Shaping a nanobody against Providencia YciN

The target is YciN, a small protein from Providencia. Its binding site spans a helical face, the loop leading into it and a neighbouring strand. The binder is a nanobody, whose variable loops are called CDR1, CDR2 and CDR3.

Target sequence: MQDNIQYITKDKLIEKANKIIQEHDDFIHGMFVDSVEQHRDTLVFKGEFFLDANGIPTTKSTAAFNMYKHLSHILSAQFHLK

Starting nanobody: QVQLQESGGGLVQAGGSLRLSCTVSGRTSSNYIMGWFRQAAGKGREFVAAMDWSGSYPYHTDSVKGRFTISKDSAKNTMYLQMNSLKPEDTAVYYCAHMPVVITGGRETLLTNWGQGTQVTVSS

Folding the sequences together gives this model.
């Protein structure tokens, strides 16, 4: 009953997501999202993944996965891409 | 302790499809990344796709987005890379990777366990 889905543009949603990231206790310098896709009822965010110089994920990559999954959980309950 | 067995590589015409498989055996932790990497002749290893330990949040590099899809079948302990609309520049040895987070001296590190690699060759 509190789940009112709002339709939103990609640009506005990315803006909201990055504000959440920057204010989050687990923020890491350089962490951001630059894209979002709708997959059924789920929003999937993509952004900085913190690959090292050899193209290998780092522990910051797991932090990024956790943050972008968090964004998916909270924002998919509120928004759907137009 | 973890063993990765890759399969599904081969020779395919441009525009064709392949599905790579990576079967995981041995003990796995609950905090890891599974991924696919590739290495073309004379080049460094390139990240292709990854997913979290649950398999519910896939991530793909831009060059393969829309063409490749990472997924898993938890009942079979198998990760997949579905490769569609293949191009000659996709020619490479493809590696499955298991990347658990470990804590050493209070610091987190991400270790990488590699599969043996499987050759994908896309002819024009």
């Amino acid at each position: 009953m509190q789940d009112n889905i709002q339709y939103i543009t990609k640009d506005k949603l990315i803006e909201k997501a990055n504000k959440i990231i920057q204010e989050h206790d687990d923020f890491i310098h350089g962490m951001f999202v630059d894209s979002v896709e709708q997959h059924r009822d789920t929003l999937v965010f993509k952004g900085e993944f913190f690959l090292d110089a050899n193209g290998i994920p780092t522990t910051k990559s797991t932090a990024a996965f956790n943050m972008y999954k968090h964004l998916s959980h909270i924002l998919s309950a509120q928004f759907h891409l137009k | 302790q973890v063993q990765l067995q890759e399969s599904g590589g081969g020779l395919v015409q441009a525009g064709g499809s392949l599905r790579l498989s990576c079967t995981v055996s041995g003990r796995t932790s609950s905090n890891y990344i599974m991924g696919w990497f590739r290495q073309a002749a004379g080049k460094g290893r390139e990240f292709v796709a990854a997913m979290d330990w649950s398999g519910s949040y896939p991530y793909h590099t831009d060059s393969v987005k829309g063409r490749f899809t990472i997924s898993k079948d938890s009942a079979k302990n198998t990760m997949y890379l579905q490769m569609n609309s293949l191009k000659p520049e996709d020619t490479a040895v493809y590696y499955c990777a298991h990347m658990p987070v470990v804590i050493t001296g209070g610091r987190e590190t991400l270790l990488t366990n590699w599969g043996q690699g499987t050759q994908v060759t896309v002819s024009s």

Every structure here is computed, and every effect on binding is a judgement drawn from a modelled interface rather than a measurement. Positions run sequentially along each chain and follow no antibody numbering scheme.

At the start, the binder's CDR1 and CDR2 face the target's helical stretch around F65 and K69, while CDR3 and part of the framework meet the target's I56 to T59. Each mutant is built on the working design, the best so far, and compared with it. Replacements are always in the binder.

What is the binding outcome of T to D at position 109 with L to R at position 110? In CDR3, T109 grazes the target's T59, and L110 rests on its P57 and T58. The prediction is a reduction, so the working design stays. No reliable pose emerges. Putting a charge where leucine covers a proline may be costly, but the two replacements cannot be judged separately.

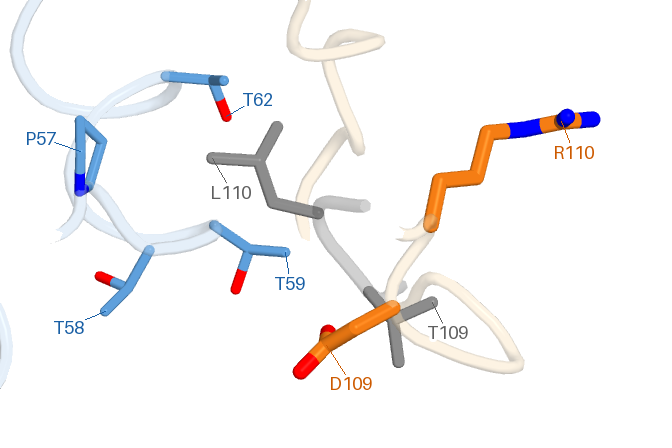
T to D at 109 and L to R at 110, overlaid on the earlier pose near the target's P57, T58 and T59, with old side chains gray, new ones orange and target residues blue. Each close-up shows one of several predicted models, with close polar atoms joined by dashes; some don't hold up in repeat predictions, and the text doesn't count them.

Were the binder to carry W to P at position 53, how would it fare? This CDR2 tryptophan has no lasting contact with the target. The mutant is likely better, and it becomes the working design. Proline makes no lasting contact either, although the binder's I33 trades the target's S61 for P57. Proline restricts the backbone and may hold CDR2 in a useful shape, but the contacts alone do not explain the gain.

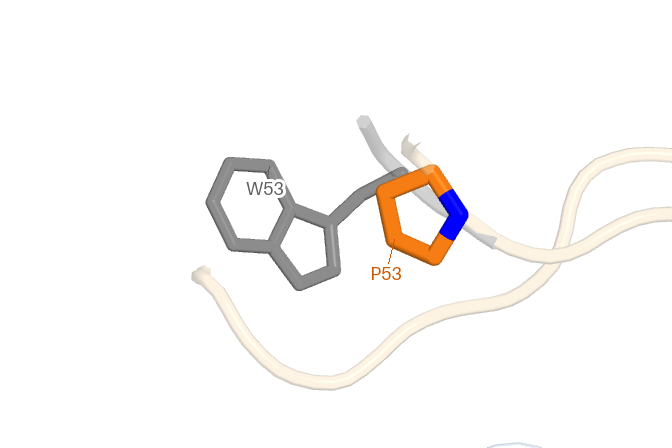
W to P at 53, with no target residue near enough to draw.

How does binding change with I to K at position 33 and L to H at position 110? I33, in CDR1, lies against the target's P57, T62 and F65, and L110 against its P57 and T58. Predicted binding erodes sharply, and both replacements are dropped. The mutant cannot be placed with confidence. Two greasy side chains turn polar at once, which probably suits this largely nonpolar patch poorly.

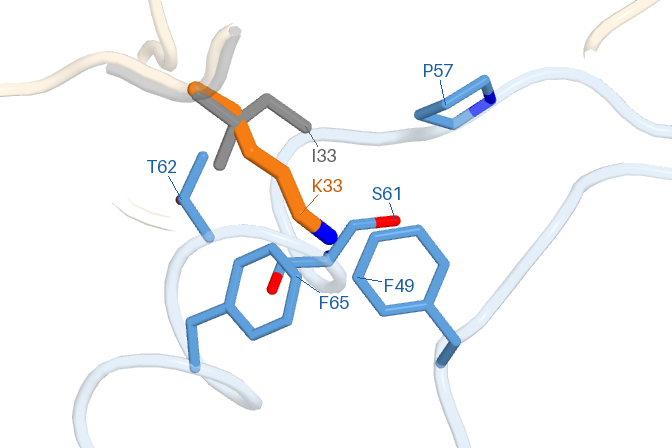
I to K at 33, overlaid on the earlier pose near the target's P57, T62 and F65.

Does a mutant with M to I at position 51 and Y to L at position 59 retain, exceed or fall short of the working design's binding? In CDR2, M51 only brushes the target's F65, while Y59 covers its F49, L51 and F65. It is predicted to retain about the same binding and is not carried forward. I51 has no lasting contact, and L59 keeps only F65. The binder's F47 and A50 shift from the target's F49 and L51 toward G55, I56 and P57, so fresh packing may offset what is lost.

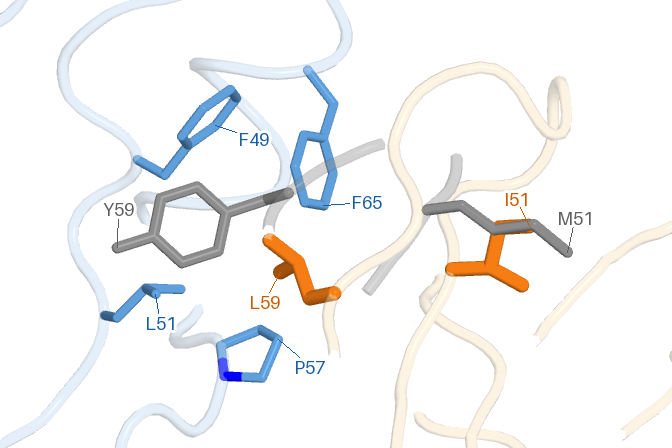
M to I at 51 and Y to L at 59, beside the target's F49, L51, P57 and F65.

Is M to L at position 34 expected to keep, gain or lose binding? M34, in CDR1, makes no steady contact with the target. The mutant is likely to keep it, and the working design stands. Leucine also stays clear of the target, while the binder's I33 moves from P57 back to S61. A similar nonpolar side chain away from the interface plausibly changes little.

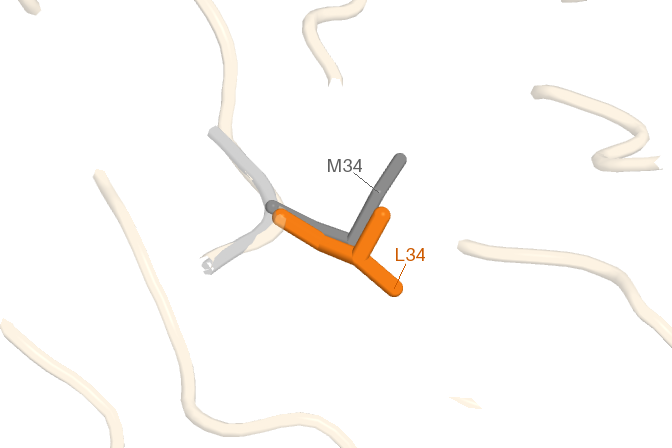
M to L at 34, with no target residue within drawing range.

What happens to predicted affinity with A to R at position 50 and E to L at position 108? A50, in CDR2, sits against the target's F49 and F65, and E108, in CDR3, skims its T59. Predicted affinity falls steeply, so neither is kept. The model finds no convincing pose. A long, charged arginine seems ill suited to alanine's place by two aromatic rings, though the change at 108 may contribute.

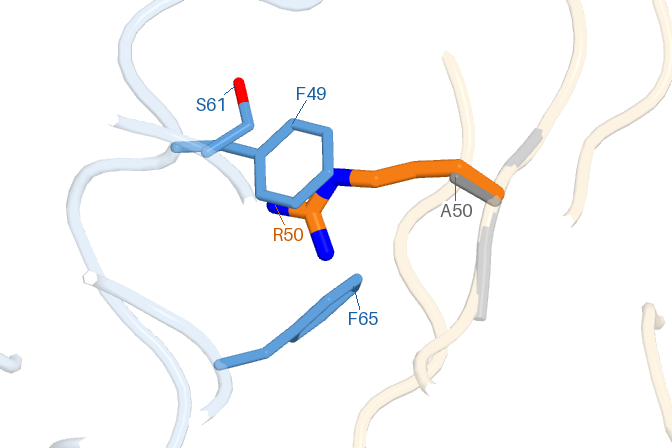
A to R at 50, overlaid on the earlier pose beside the target's F49, S61 and F65.

What is the binding outcome of A to Y at position 50? The alanine again starts against the target's F49 and F65. A reduction is predicted, and alanine stays. This mutant also lacks a dependable pose. Aromatic rings often pack well together, so the likely trouble is too little room for tyrosine.

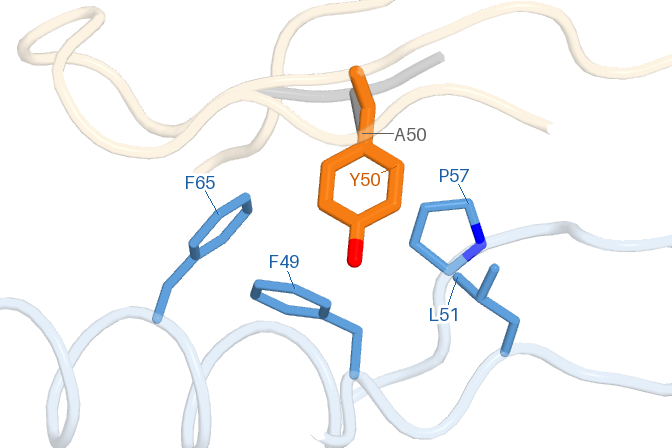
A to Y at 50, among the target's F49, L51, P57 and F65.

How would the binder fare with V to P at position 102 and T to N at position 109? Within CDR3, V102 has no regular target contact, and T109 just reaches the target's T59. It is likely much worse than the working design and is set aside. No trustworthy pose is found, and the slight original contacts do not explain why. Either replacement might disturb the shape of CDR3.

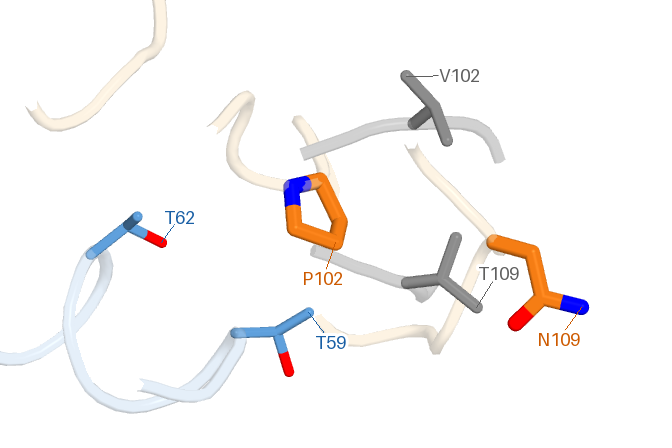
V to P at 102 and T to N at 109, overlaid on the earlier pose near the target's T59 and T62.

How does E to G at position 108 change binding? The glutamate has only a glancing contact with the target's T59. The replacement erodes predicted binding and is not kept. Glycine grazes T59 too, so the contacts offer no explanation. Its flexibility may loosen CDR3.

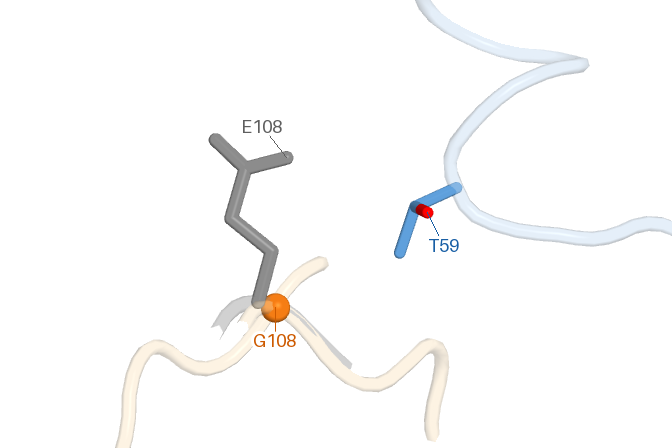
E to G at 108, next to the target's T59.

Does S to E at position 54 with Y to V at position 57 retain, exceed or fall short of the working design's binding? In CDR2, S54 currently holds no steady contact, while Y57 lies on the target's F65, Y68, K69 and S72 and hydrogen-bonds to S72. The mutant is predicted to exceed it by a wide margin and becomes the working design.

E54 forms a salt bridge with the target's K69. V57 gives up S72 but keeps F65, Y68 and K69 and adds F49. The binder's F47 and A50 both leave F49, and F47 picks up G55. Pairing opposite charges and fitting a compact nonpolar side chain among aromatic rings could each help, though this mutant cannot divide the credit.

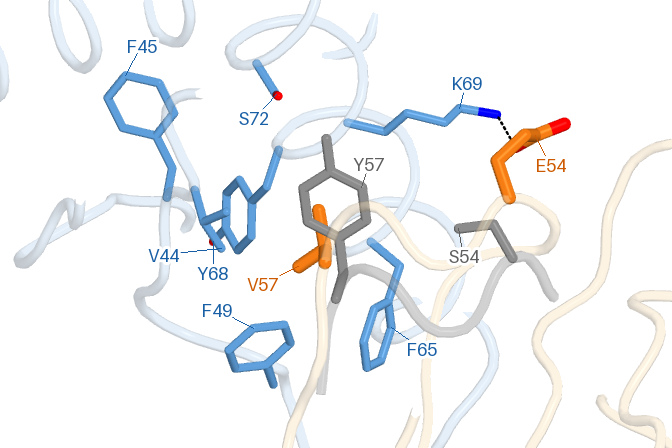
S to E at 54 and Y to V at 57, with the target's F49, F65, Y68, K69 and S72.

Should E to Y at position 54 keep, gain or lose binding? E54 is the partner in the salt bridge to the target's K69. The mutant is likely to lose a great deal, so glutamate stays. Tyrosine leans against K69 but cannot balance its charge, and the binder's F47 loses the target's G55. This single replacement suggests that the charge pairing matters, although tyrosine's bulk may also hurt.

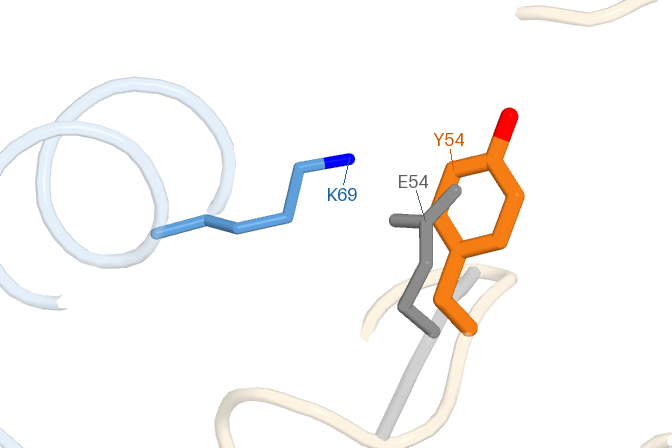
E to Y at 54, beside the target's K69.

How does predicted affinity respond to S to M at position 56 with P to V at position 100? S56, in CDR2, lightly touches the target's V44 and K69, and P100, in CDR3, has no persistent contact. Predicted affinity rises, making this the working design. M56 lies along the target's K69, S72 and H73, and the binder's E54 gains a hydrogen bond to H73, while I33 loses P57. V100 makes no steady contact. Methionine's longer reach over the helix is a plausible cause, but an indirect effect of valine cannot be excluded.

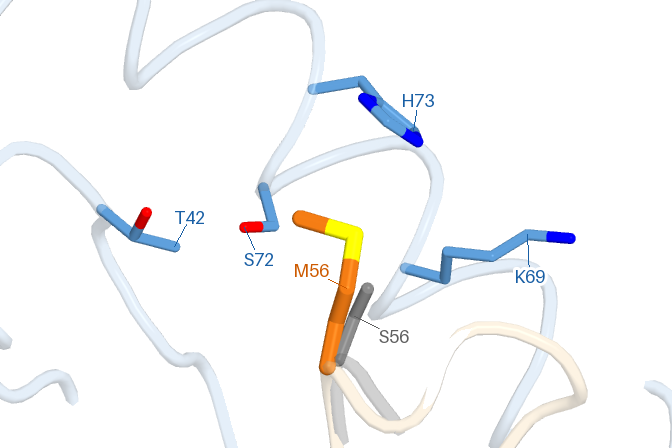
S to M at 56, with the target's T42, K69, S72 and H73.

What is the binding outcome of I to R at position 33 with Y to D at position 59? I33 rests on the target's T62 and F65, and Y59 on its F49, L51 and F65. A large reduction is predicted, and the pair is discarded. The mutant has no well-defined pose. Both replacements bring charge to the nonpolar patch around F65, where shedding water is probably expensive, and either could be responsible.

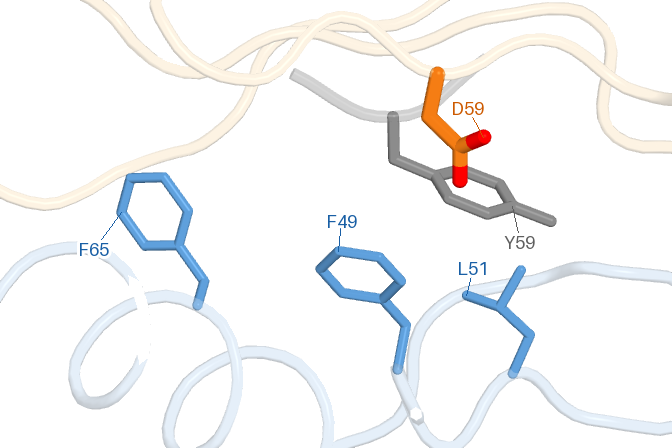
Y to D at 59, facing the target's F49, L51 and F65.

Were the binder to carry Y to G at position 32 and D to N at position 52, how would it compare? Y32, in CDR1, has a backbone hydrogen bond with the target's N66, and D52, in CDR2, sits against its F65 and K69. It is likely worse, and the working design holds.

G32 only brushes N66. N52 keeps both neighbours and adds a hydrogen bond to the backbone of F65. Elsewhere, the binder's F37, E54 and P58 lose their respective contacts with the target's I56, H73 and K46. A looser CDR1 or the loss of negative charge near K69 might account for the decline.

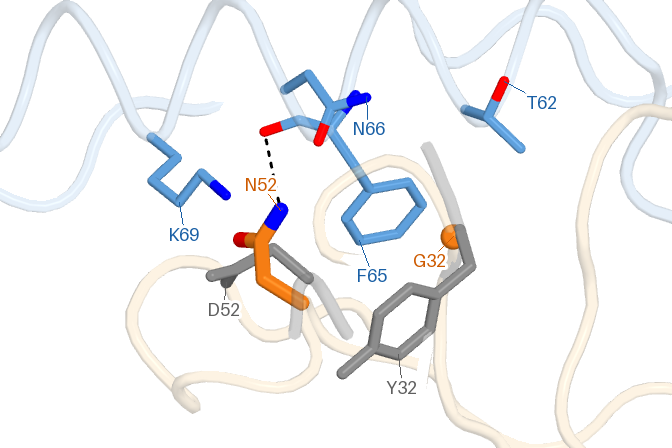
Y to G at 32 and D to N at 52, near the target's F65, N66 and K69.

How does A to M at position 50 change binding? A50 now touches only the target's F65. Predicted binding erodes, so alanine remains. Methionine reaches the target's L51, P57 and F65, and the binder's P58 gains a backbone hydrogen bond with K46. However, the framework residues F37 and F47 lose the target's I56 and L51, respectively. As with arginine and tyrosine here, extra bulk seems to upset the fit, even when the side chain itself gains contacts.

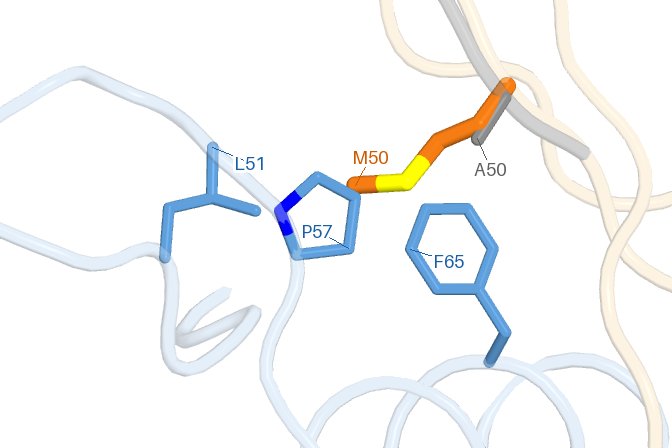
A to M at 50, against the target's L51, P57 and F65.

Does M to I at position 51 with D to W at position 52 retain, exceed or fall short of the working design's binding? M51 skims the target's F65, and D52 lies against its F65 and K69. The mutant is predicted to fall far short and is not adopted. No credible pose results. I51 appears in an earlier mutant with little net effect, so suspicion leans toward tryptophan, which adds bulk and removes a negative charge beside K69.

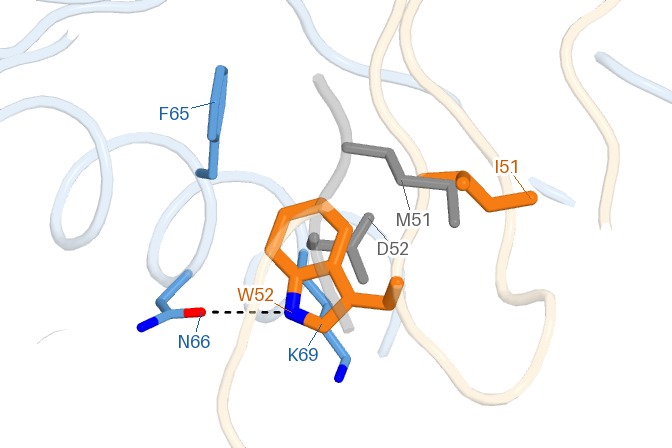
M to I at 51 and D to W at 52, near the target's F65, N66 and K69.

The best design overall carries W to P at position 53, S to E at position 54, S to M at position 56, Y to V at position 57 and P to V at position 100. It has a confidently modelled interface and is predicted to bind far better than the starting nanobody.

Final nanobody: QVQLQESGGGLVQAGGSLRLSCTVSGRTSSNYIMGWFRQAAGKGREFVAAMDPEGMVPYHTDSVKGRFTISKDSAKNTMYLQMNSLKPEDTAVYYCAHMVVVITGGRETLLTNWGQGTQVTVSS

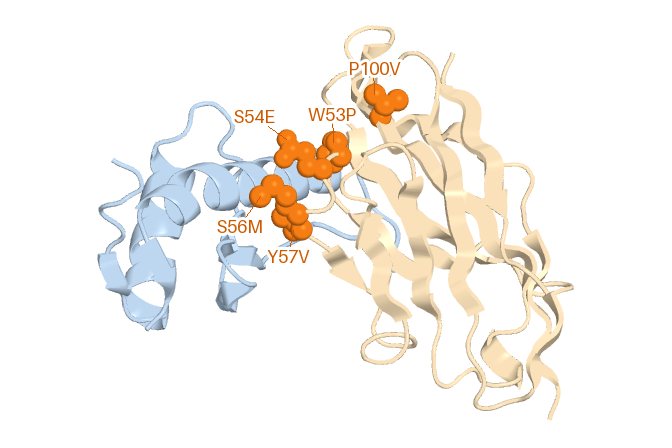
The whole final complex, with the target pale blue, the binder pale orange and side chains that differ from the start shown as orange spheres.

What does this target want from a binder? The predictions favor nonpolar cover over the target's F49, L51, P57 and F65, supplied by the binder's I33, F47, V57, Y59, M99 and L110. Position 50 does best as a small alanine, while 59 appears to tolerate leucine. Near the target's K69 and H73, they favor acidic side chains at binder positions 52 and 54, most clearly 54, which in the final model rests against K69 and hydrogen-bonds to H73. A long, flexible methionine at 56 lies beside it, and proline at 53 helps without steady contact.

The predictions argue against bulk at 50 and large aromatic rings at 52 or 54. Charged or polar side chains at 33, 59 and 110 also fare poorly, though that evidence comes only from paired replacements. Even lightly touching CDR3 positions deserve care, since mutants altering 102, 108 or 109 are all predicted to bind less well.